# Mutating a minibinder against a YvlB N-terminal domain-containing protein

The target is a bacterial YvlB N-terminal domain-containing protein, or possibly one domain of it. Its binding site centres on N-terminal helices that mix hydrophobic and charged side chains.

Target sequence: MTREEILRKVATGELTVEQADKLLAQLEGAKPNKLYCKVSNKGAVSVYGLQRMPVTLYAEQWERLLDFAESIRQFIAEHNAELRRKSSP

The starting binder has 92 residues and four helices: SMDDFKEHLERLEREFEEKIKNLVSKKQLKEALKVFRELKALGLEFAQDPEMSDKEALRRIKALGKKAKKAAGKKVENIFLAFILKIKYYFN

Binder helix 4 lies against the target's hydrophobic Leu7, Val10, Ala11, Val17, Ala20 and Leu24. Binder Lys62 and Lys88 form salt bridges with target Glu18 and Asp21, respectively, and further contacts reach a second patch around target Arg52.

All structures and binding effects described here come from computation, not experiment. Each variant is made from the current lead, initially the starting design, and compared with it. Mutations always refer to the binder.

## p.Asn22Asp and p.Glu51Asp

Neither Asn22 in helix 1 nor the loop residue Glu51 keeps a contact with the target. The pair of mutations is predicted to preserve affinity. Asp22 remains unengaged and Asp51 only grazes target Lys86, which probably explains the indifference. The lead stays.

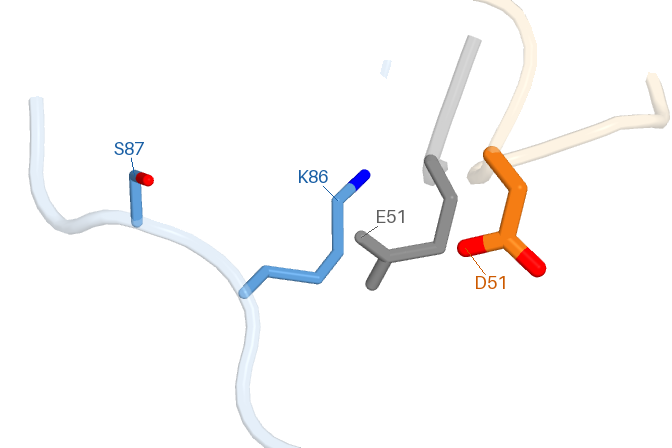
p.Glu51Asp near target Lys86 and Ser87, with the old side chain gray, the new one orange and target residues blue. Throughout, dashed lines are the polar contacts of just the one model drawn; the description keeps to bonds found in a majority of the models.

## p.Ile79Tyr and p.Ala82Ile

In helix 4, Ile79 brushes target Ala11, while Ala82 nestles against target Val10 and Ala11. This variant's modelled grip is looser than before. It cannot be placed reliably on the target, so its contacts are unknown. Branched isoleucine may crowd a space suited to alanine, although the tyrosine could also contribute.

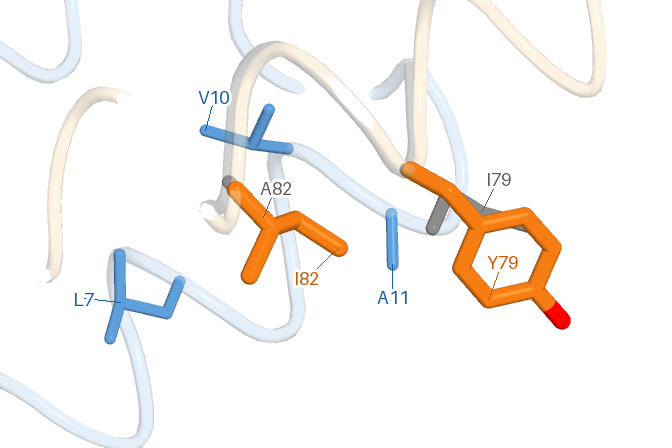
p.Ala82Ile and p.Ile79Tyr beside target Leu7, Val10 and Ala11.

## p.Asp49Ala and p.Lys62Arg

The loop residue Asp49 hydrogen-bonds through its backbone to target Arg52, and Lys62 in helix 3 pairs with target Glu18. These mutations are expected to be neutral for binding and are not kept. Both interactions survive, plausibly because alanine offers the same backbone and arginine the same positive charge.

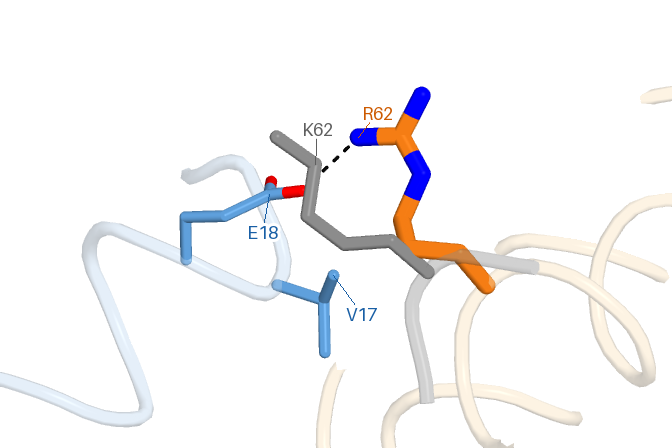
p.Lys62Arg beside target Val17 and Glu18.

## p.Asp3Glu and p.Leu23Lys

Asp3 and Leu23, both in helix 1, have no lasting target contacts in the current lead. The variant is predicted to leave affinity about where it was, so the lead stands. Glu3 merely skims target Lys42 and Lys23 finds no partner, apparently adding little to the interface.

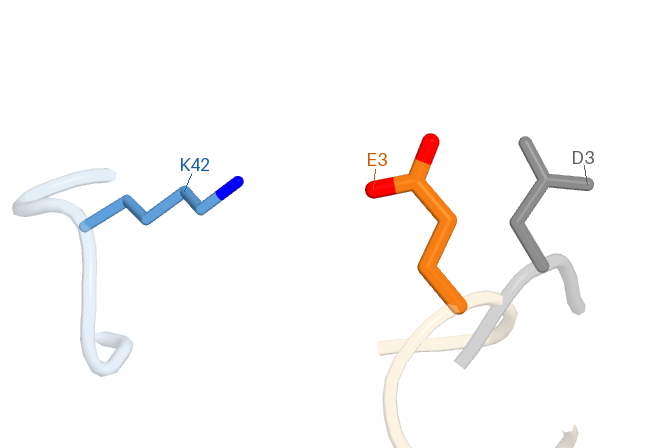
p.Asp3Glu near target Lys42.

## p.Asp54Thr, p.Asn78Ile and p.Leu81Trp

Asp54 in helix 3 forms a salt bridge with target Arg52. In helix 4, Asn78 touches target Ala11 and Leu81 touches target Val17. The computed grip is far looser than before, and no dependable binding arrangement emerges. Tryptophan may be too bulky beside Val17, but the three effects cannot be separated.

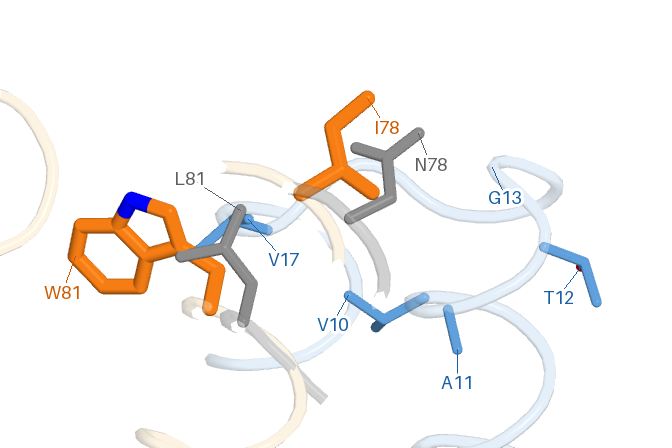
p.Asn78Ile and p.Leu81Trp with target Val10, Ala11, Thr12, Gly13 and Val17.

## p.Lys34Glu and p.Phe91Pro

Lys34 in helix 2 has no stable target partner, while Phe91, near the binder's C-terminus, rests on target Met53 and Pro54. Together the mutations are predicted to benefit binding, and this variant becomes the current lead.

Pro91 now lies against target Arg3. Binder Phe5 and Ala47 gain contact with target Met53, binder Leu85 trades target Leu7 for Val10, and binder Asn92 leaves target Glu28. Proline restricts the backbone and may help the binder settle differently, though the charge reversal at position 34 could matter too.

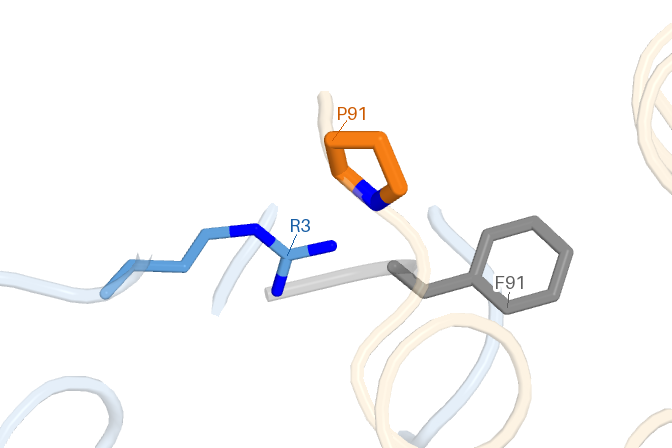
p.Phe91Pro beside target Arg3, with the old binder superimposed on the new pose.

## p.Lys62Gln and p.Tyr89Thr

Lys62 supplies the salt bridge to target Glu18. Tyr89 in helix 4 lies against target Asp21, Leu24, Ala25 and Glu28, hydrogen-bonding to Asp21 and, through its own backbone, to target Arg3. The mutations are predicted to reduce affinity greatly, and the complex cannot be modelled with confidence. Glutamine lacks the charge and threonine lacks the ring's reach, so either loss could be responsible.

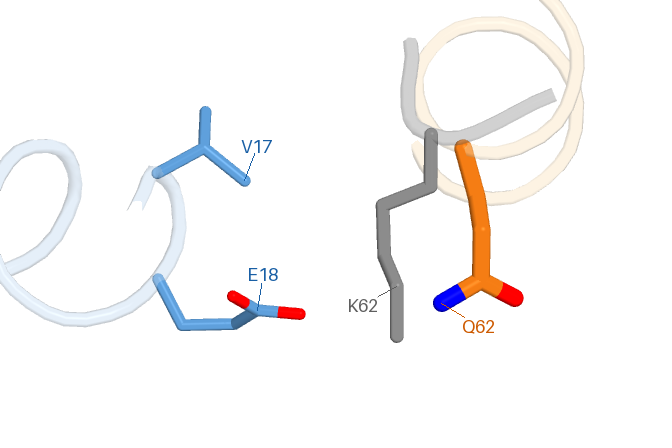
p.Lys62Gln near target Val17 and Glu18, with the variant overlaid on the earlier design's pose.

## p.Phe46Ala and p.Lys62Ala

Phe46 in helix 2 leans on target Arg52, and Lys62 both touches and charge-pairs with target Glu18. The double alanine variant's predicted grip is much looser than the lead's. Its position on the target is uncertain, but trimming both side chains to methyl groups plausibly removes support at two separate places.

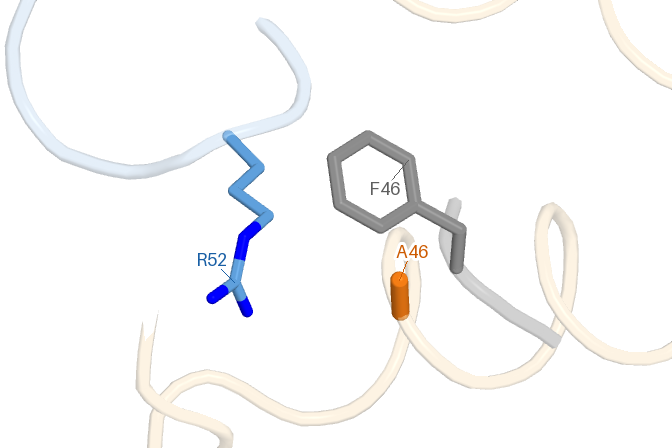
p.Phe46Ala beside target Arg52.

## p.Asp49Tyr and p.Tyr89Arg

Asp49 makes its backbone bond to target Arg52, while Tyr89 spans the target helix from Asp21 to Glu28. This pair is expected to be highly detrimental to binding, and it yields no trustworthy pose. Position 49 has already tolerated alanine, so suspicion falls on losing the Tyr89 ring, although a bulky Tyr49 may carry its own cost.

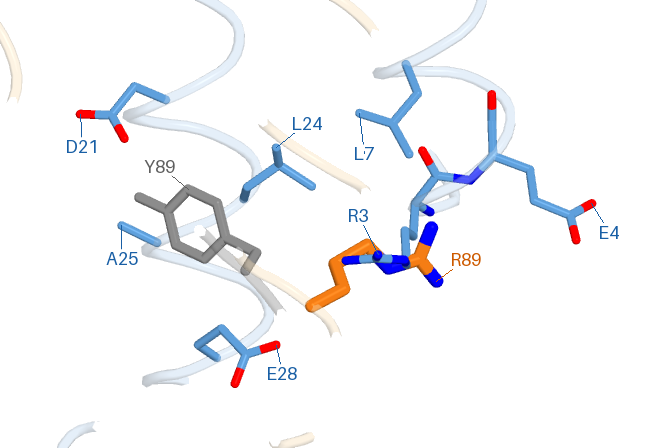
p.Tyr89Arg among target Arg3, Asp21, Leu24, Ala25 and Glu28, with the variant overlaid on the earlier design's pose.

## p.Asp49Asn and p.Lys86Asn

Asp49 bonds to target Arg52, and binder Lys86 in helix 4 rests against target Leu7. The mutations are predicted to preserve affinity, leaving the lead unchanged.

Asn49 retains the backbone bond. Asn86 keeps the Leu7 contact and adds hydrogen bonds to target Arg3, while binder Lys62 reaches target Val17. New hydrogen bonds may bring little net gain when they replace bonds to water.

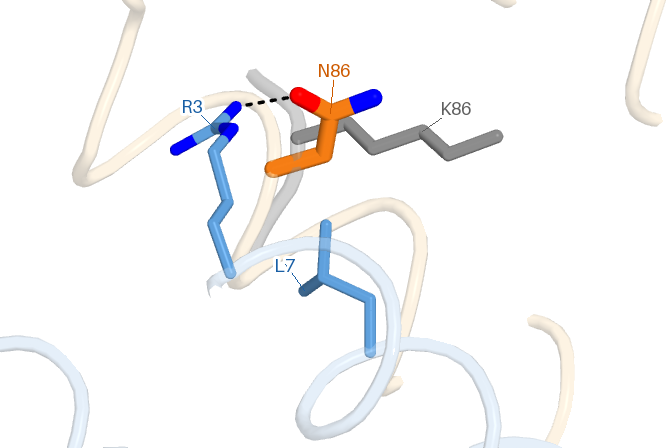
p.Lys86Asn beside target Arg3 and Leu7.

## p.Phe46Tyr and p.Asn78His

Phe46 contacts target Arg52, and Asn78 contacts target Ala11. The variant's modelled grip is looser than before. Yet Tyr46 keeps its packing and adds hydrogen bonds to Arg52, His78 touches both Ala11 and target Gly13, and binder Leu85 regains target Leu7. These contacts do not explain the decline.

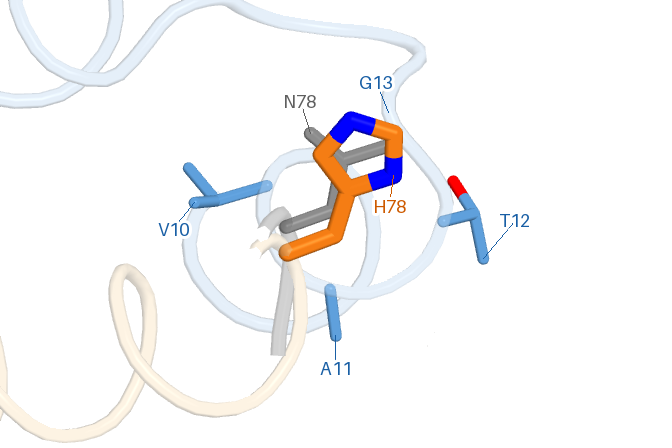
p.Asn78His with target Val10, Ala11, Thr12 and Gly13.

## p.Asn78Trp and p.Tyr89Asn

These positions lie toward opposite ends of helix 4, with Asn78 on target Ala11 and Tyr89 around target Asp21 and Leu24. The combination is computed to be very detrimental to binding. No reliable complex is available to inspect. Asparagine probably cannot cover the surface that tyrosine does, and tryptophan may crowd the other end.

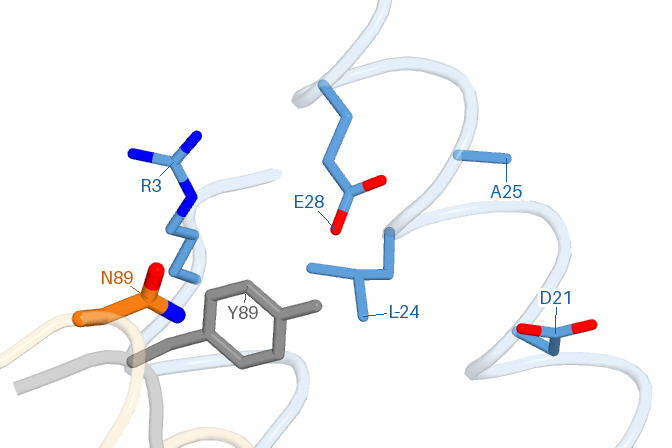
p.Tyr89Asn among target Arg3, Asp21, Leu24, Ala25 and Glu28.

## p.Phe46Leu and p.Ala82Arg

Phe46 meets target Arg52, while the small Ala82 fits against target Val10 and Ala11. The mutations are predicted to reduce affinity.

Arg82 forms a salt bridge with target Glu4 and touches target Leu7 and Ala11, but no longer Val10. Leu46 disengages, binder Asp49 and Met52 lose their backbone bonds to Arg52, and binder Asp4 loses its packing against target Asn41. The new bridge seemingly cannot offset these losses.

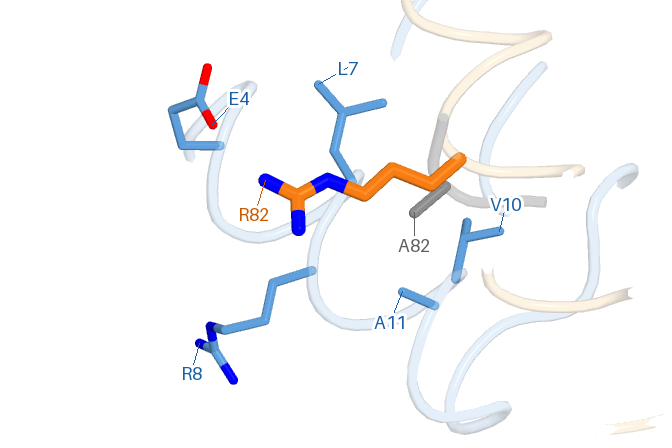
p.Ala82Arg with target Glu4, Leu7, Arg8, Val10 and Ala11.

## p.Asp4His, p.Ser53Trp and p.Ala82Ile

Asp4 in helix 1 touches and hydrogen-bonds to target Asn41, the loop residue Ser53 has no regular target partner, and Ala82 faces target Val10 and Ala11. The predicted grip is far looser, with no well-defined pose. A second setback involving Ile82 strengthens the case for crowding there, although neither variant isolates it.

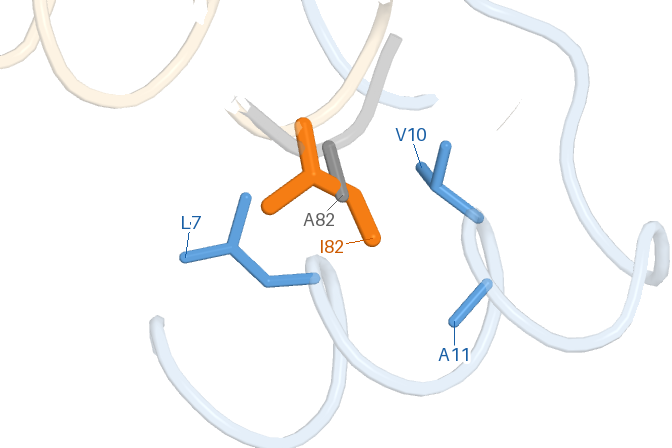
p.Ala82Ile beside target Leu7, Val10 and Ala11.

## p.Lys40Ala and p.Ile84Gly

Neither Lys40 in helix 2 nor Ile84 in helix 4 consistently touches the target. Shortening both is expected to benefit binding, and the variant becomes the current lead.

The new residues also stay off the interface. Elsewhere, binder Lys62 gains target Val17, binder Leu85 loses target Val10, and binder Asn92 loses a hydrogen bond to target Tyr36. The helices may shift subtly, but the contacts offer no clear explanation.

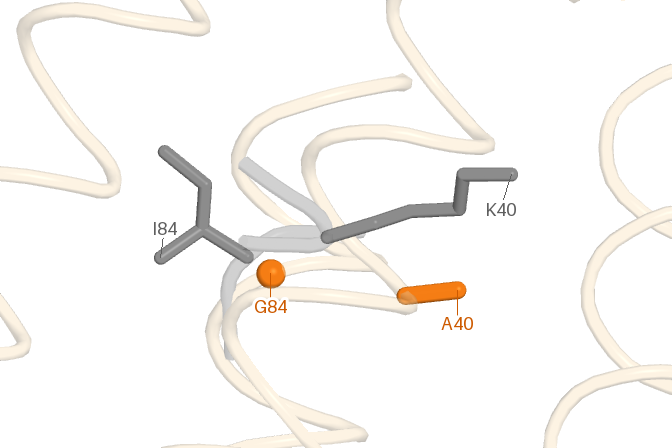
p.Lys40Ala and p.Ile84Gly, with no target residue near enough to draw.

## p.Asp4Leu and p.Lys62Leu

Asp4 hydrogen-bonds to target Asn41, and Lys62 now lies along target Val17 while pairing with target Glu18. The two leucines are predicted to reduce affinity. Leu4 disengages, Leu62 retains only Val17, and binder Asp3 loses a salt bridge to target Lys42. Hydrophobic contact alone apparently does not replace the lost polar interactions.

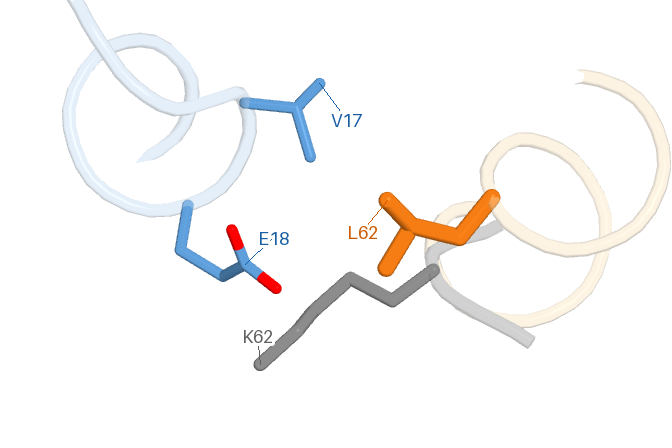
p.Lys62Leu beside target Val17 and Glu18.

## p.Asp54Gly, p.Ala57Lys and p.Lys86Glu

In helix 3, Asp54 pairs with target Arg52, while Ala57 makes no sustained target contact. Binder Lys86 rests on target Leu7. The variant's modelled grip is tighter than before, making it the current lead.

Glu86 keeps the Leu7 contact, and neither Gly54 nor Lys57 engages the target. Binder Asp3, Phe46 and Ala47 also lose contacts with target Lys42, Arg52 and Met53, respectively. A negative charge near target Arg3 may help, but no salt bridge appears there, and no single mutation can be credited.

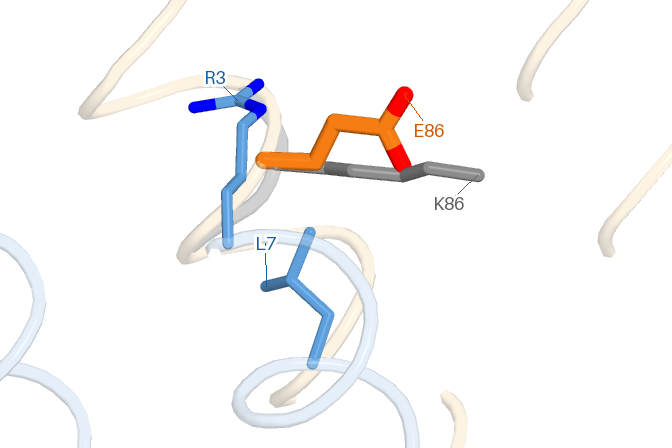
p.Lys86Glu near target Arg3 and Leu7, with the old binder superimposed on the new pose.

## The final design

This last lead is the best overall and is predicted to bind far better than the starting design. It carries p.Lys34Glu, p.Lys40Ala, p.Asp54Gly, p.Ala57Lys, p.Ile84Gly, p.Lys86Glu and p.Phe91Pro.

Final sequence: SMDDFKEHLERLEREFEEKIKNLVSKKQLKEALEVFRELAALGLEFAQDPEMSGKEKLRRIKALGKKAKKAAGKKVENIFLAFGLEIKYYPN

Its confidently modelled interface joins binder helices 3 and 4 to the target's N-terminal helices.

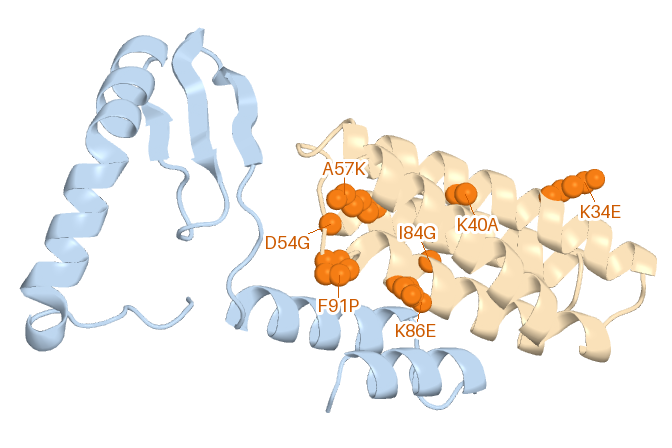
The final complex, with the target pale blue, the binder pale orange and side chains that differ from the start as orange spheres.

## What this target wants from a binder

The predictions favor a closely fitting, mostly hydrophobic face on helix 4. Binder Asn78 and Ala82 cover target Ala11, with Ala82 also meeting target Val10. Binder Leu81 and Leu85 share target Val17, and Leu85 extends to target Ala20, Asp21 and Leu24. At position 89, the preference appears to be tyrosine, which combines broad packing with hydrogen bonds to target Asp21.

Beside this face, the predictions favor positive partners for the target's acids. Lysine or arginine suits position 62 opposite target Glu18. Binder Lys88 pairs with target Asp21 and binder Leu58 touches both acids, though these two, like Leu85, are never varied. Position 86 is more permissive, as lysine, asparagine and glutamate all maintain contact with target Leu7. The salt bridge to target Arg52 appears dispensable, at least in the final design.

Because the mutations come in groups, advice on any one position is an inference. With that caution, the predictions favor keeping Phe46 and Tyr89, preserving the positive charge at position 62, and avoiding bulkier side chains at positions 78, 81 and 82.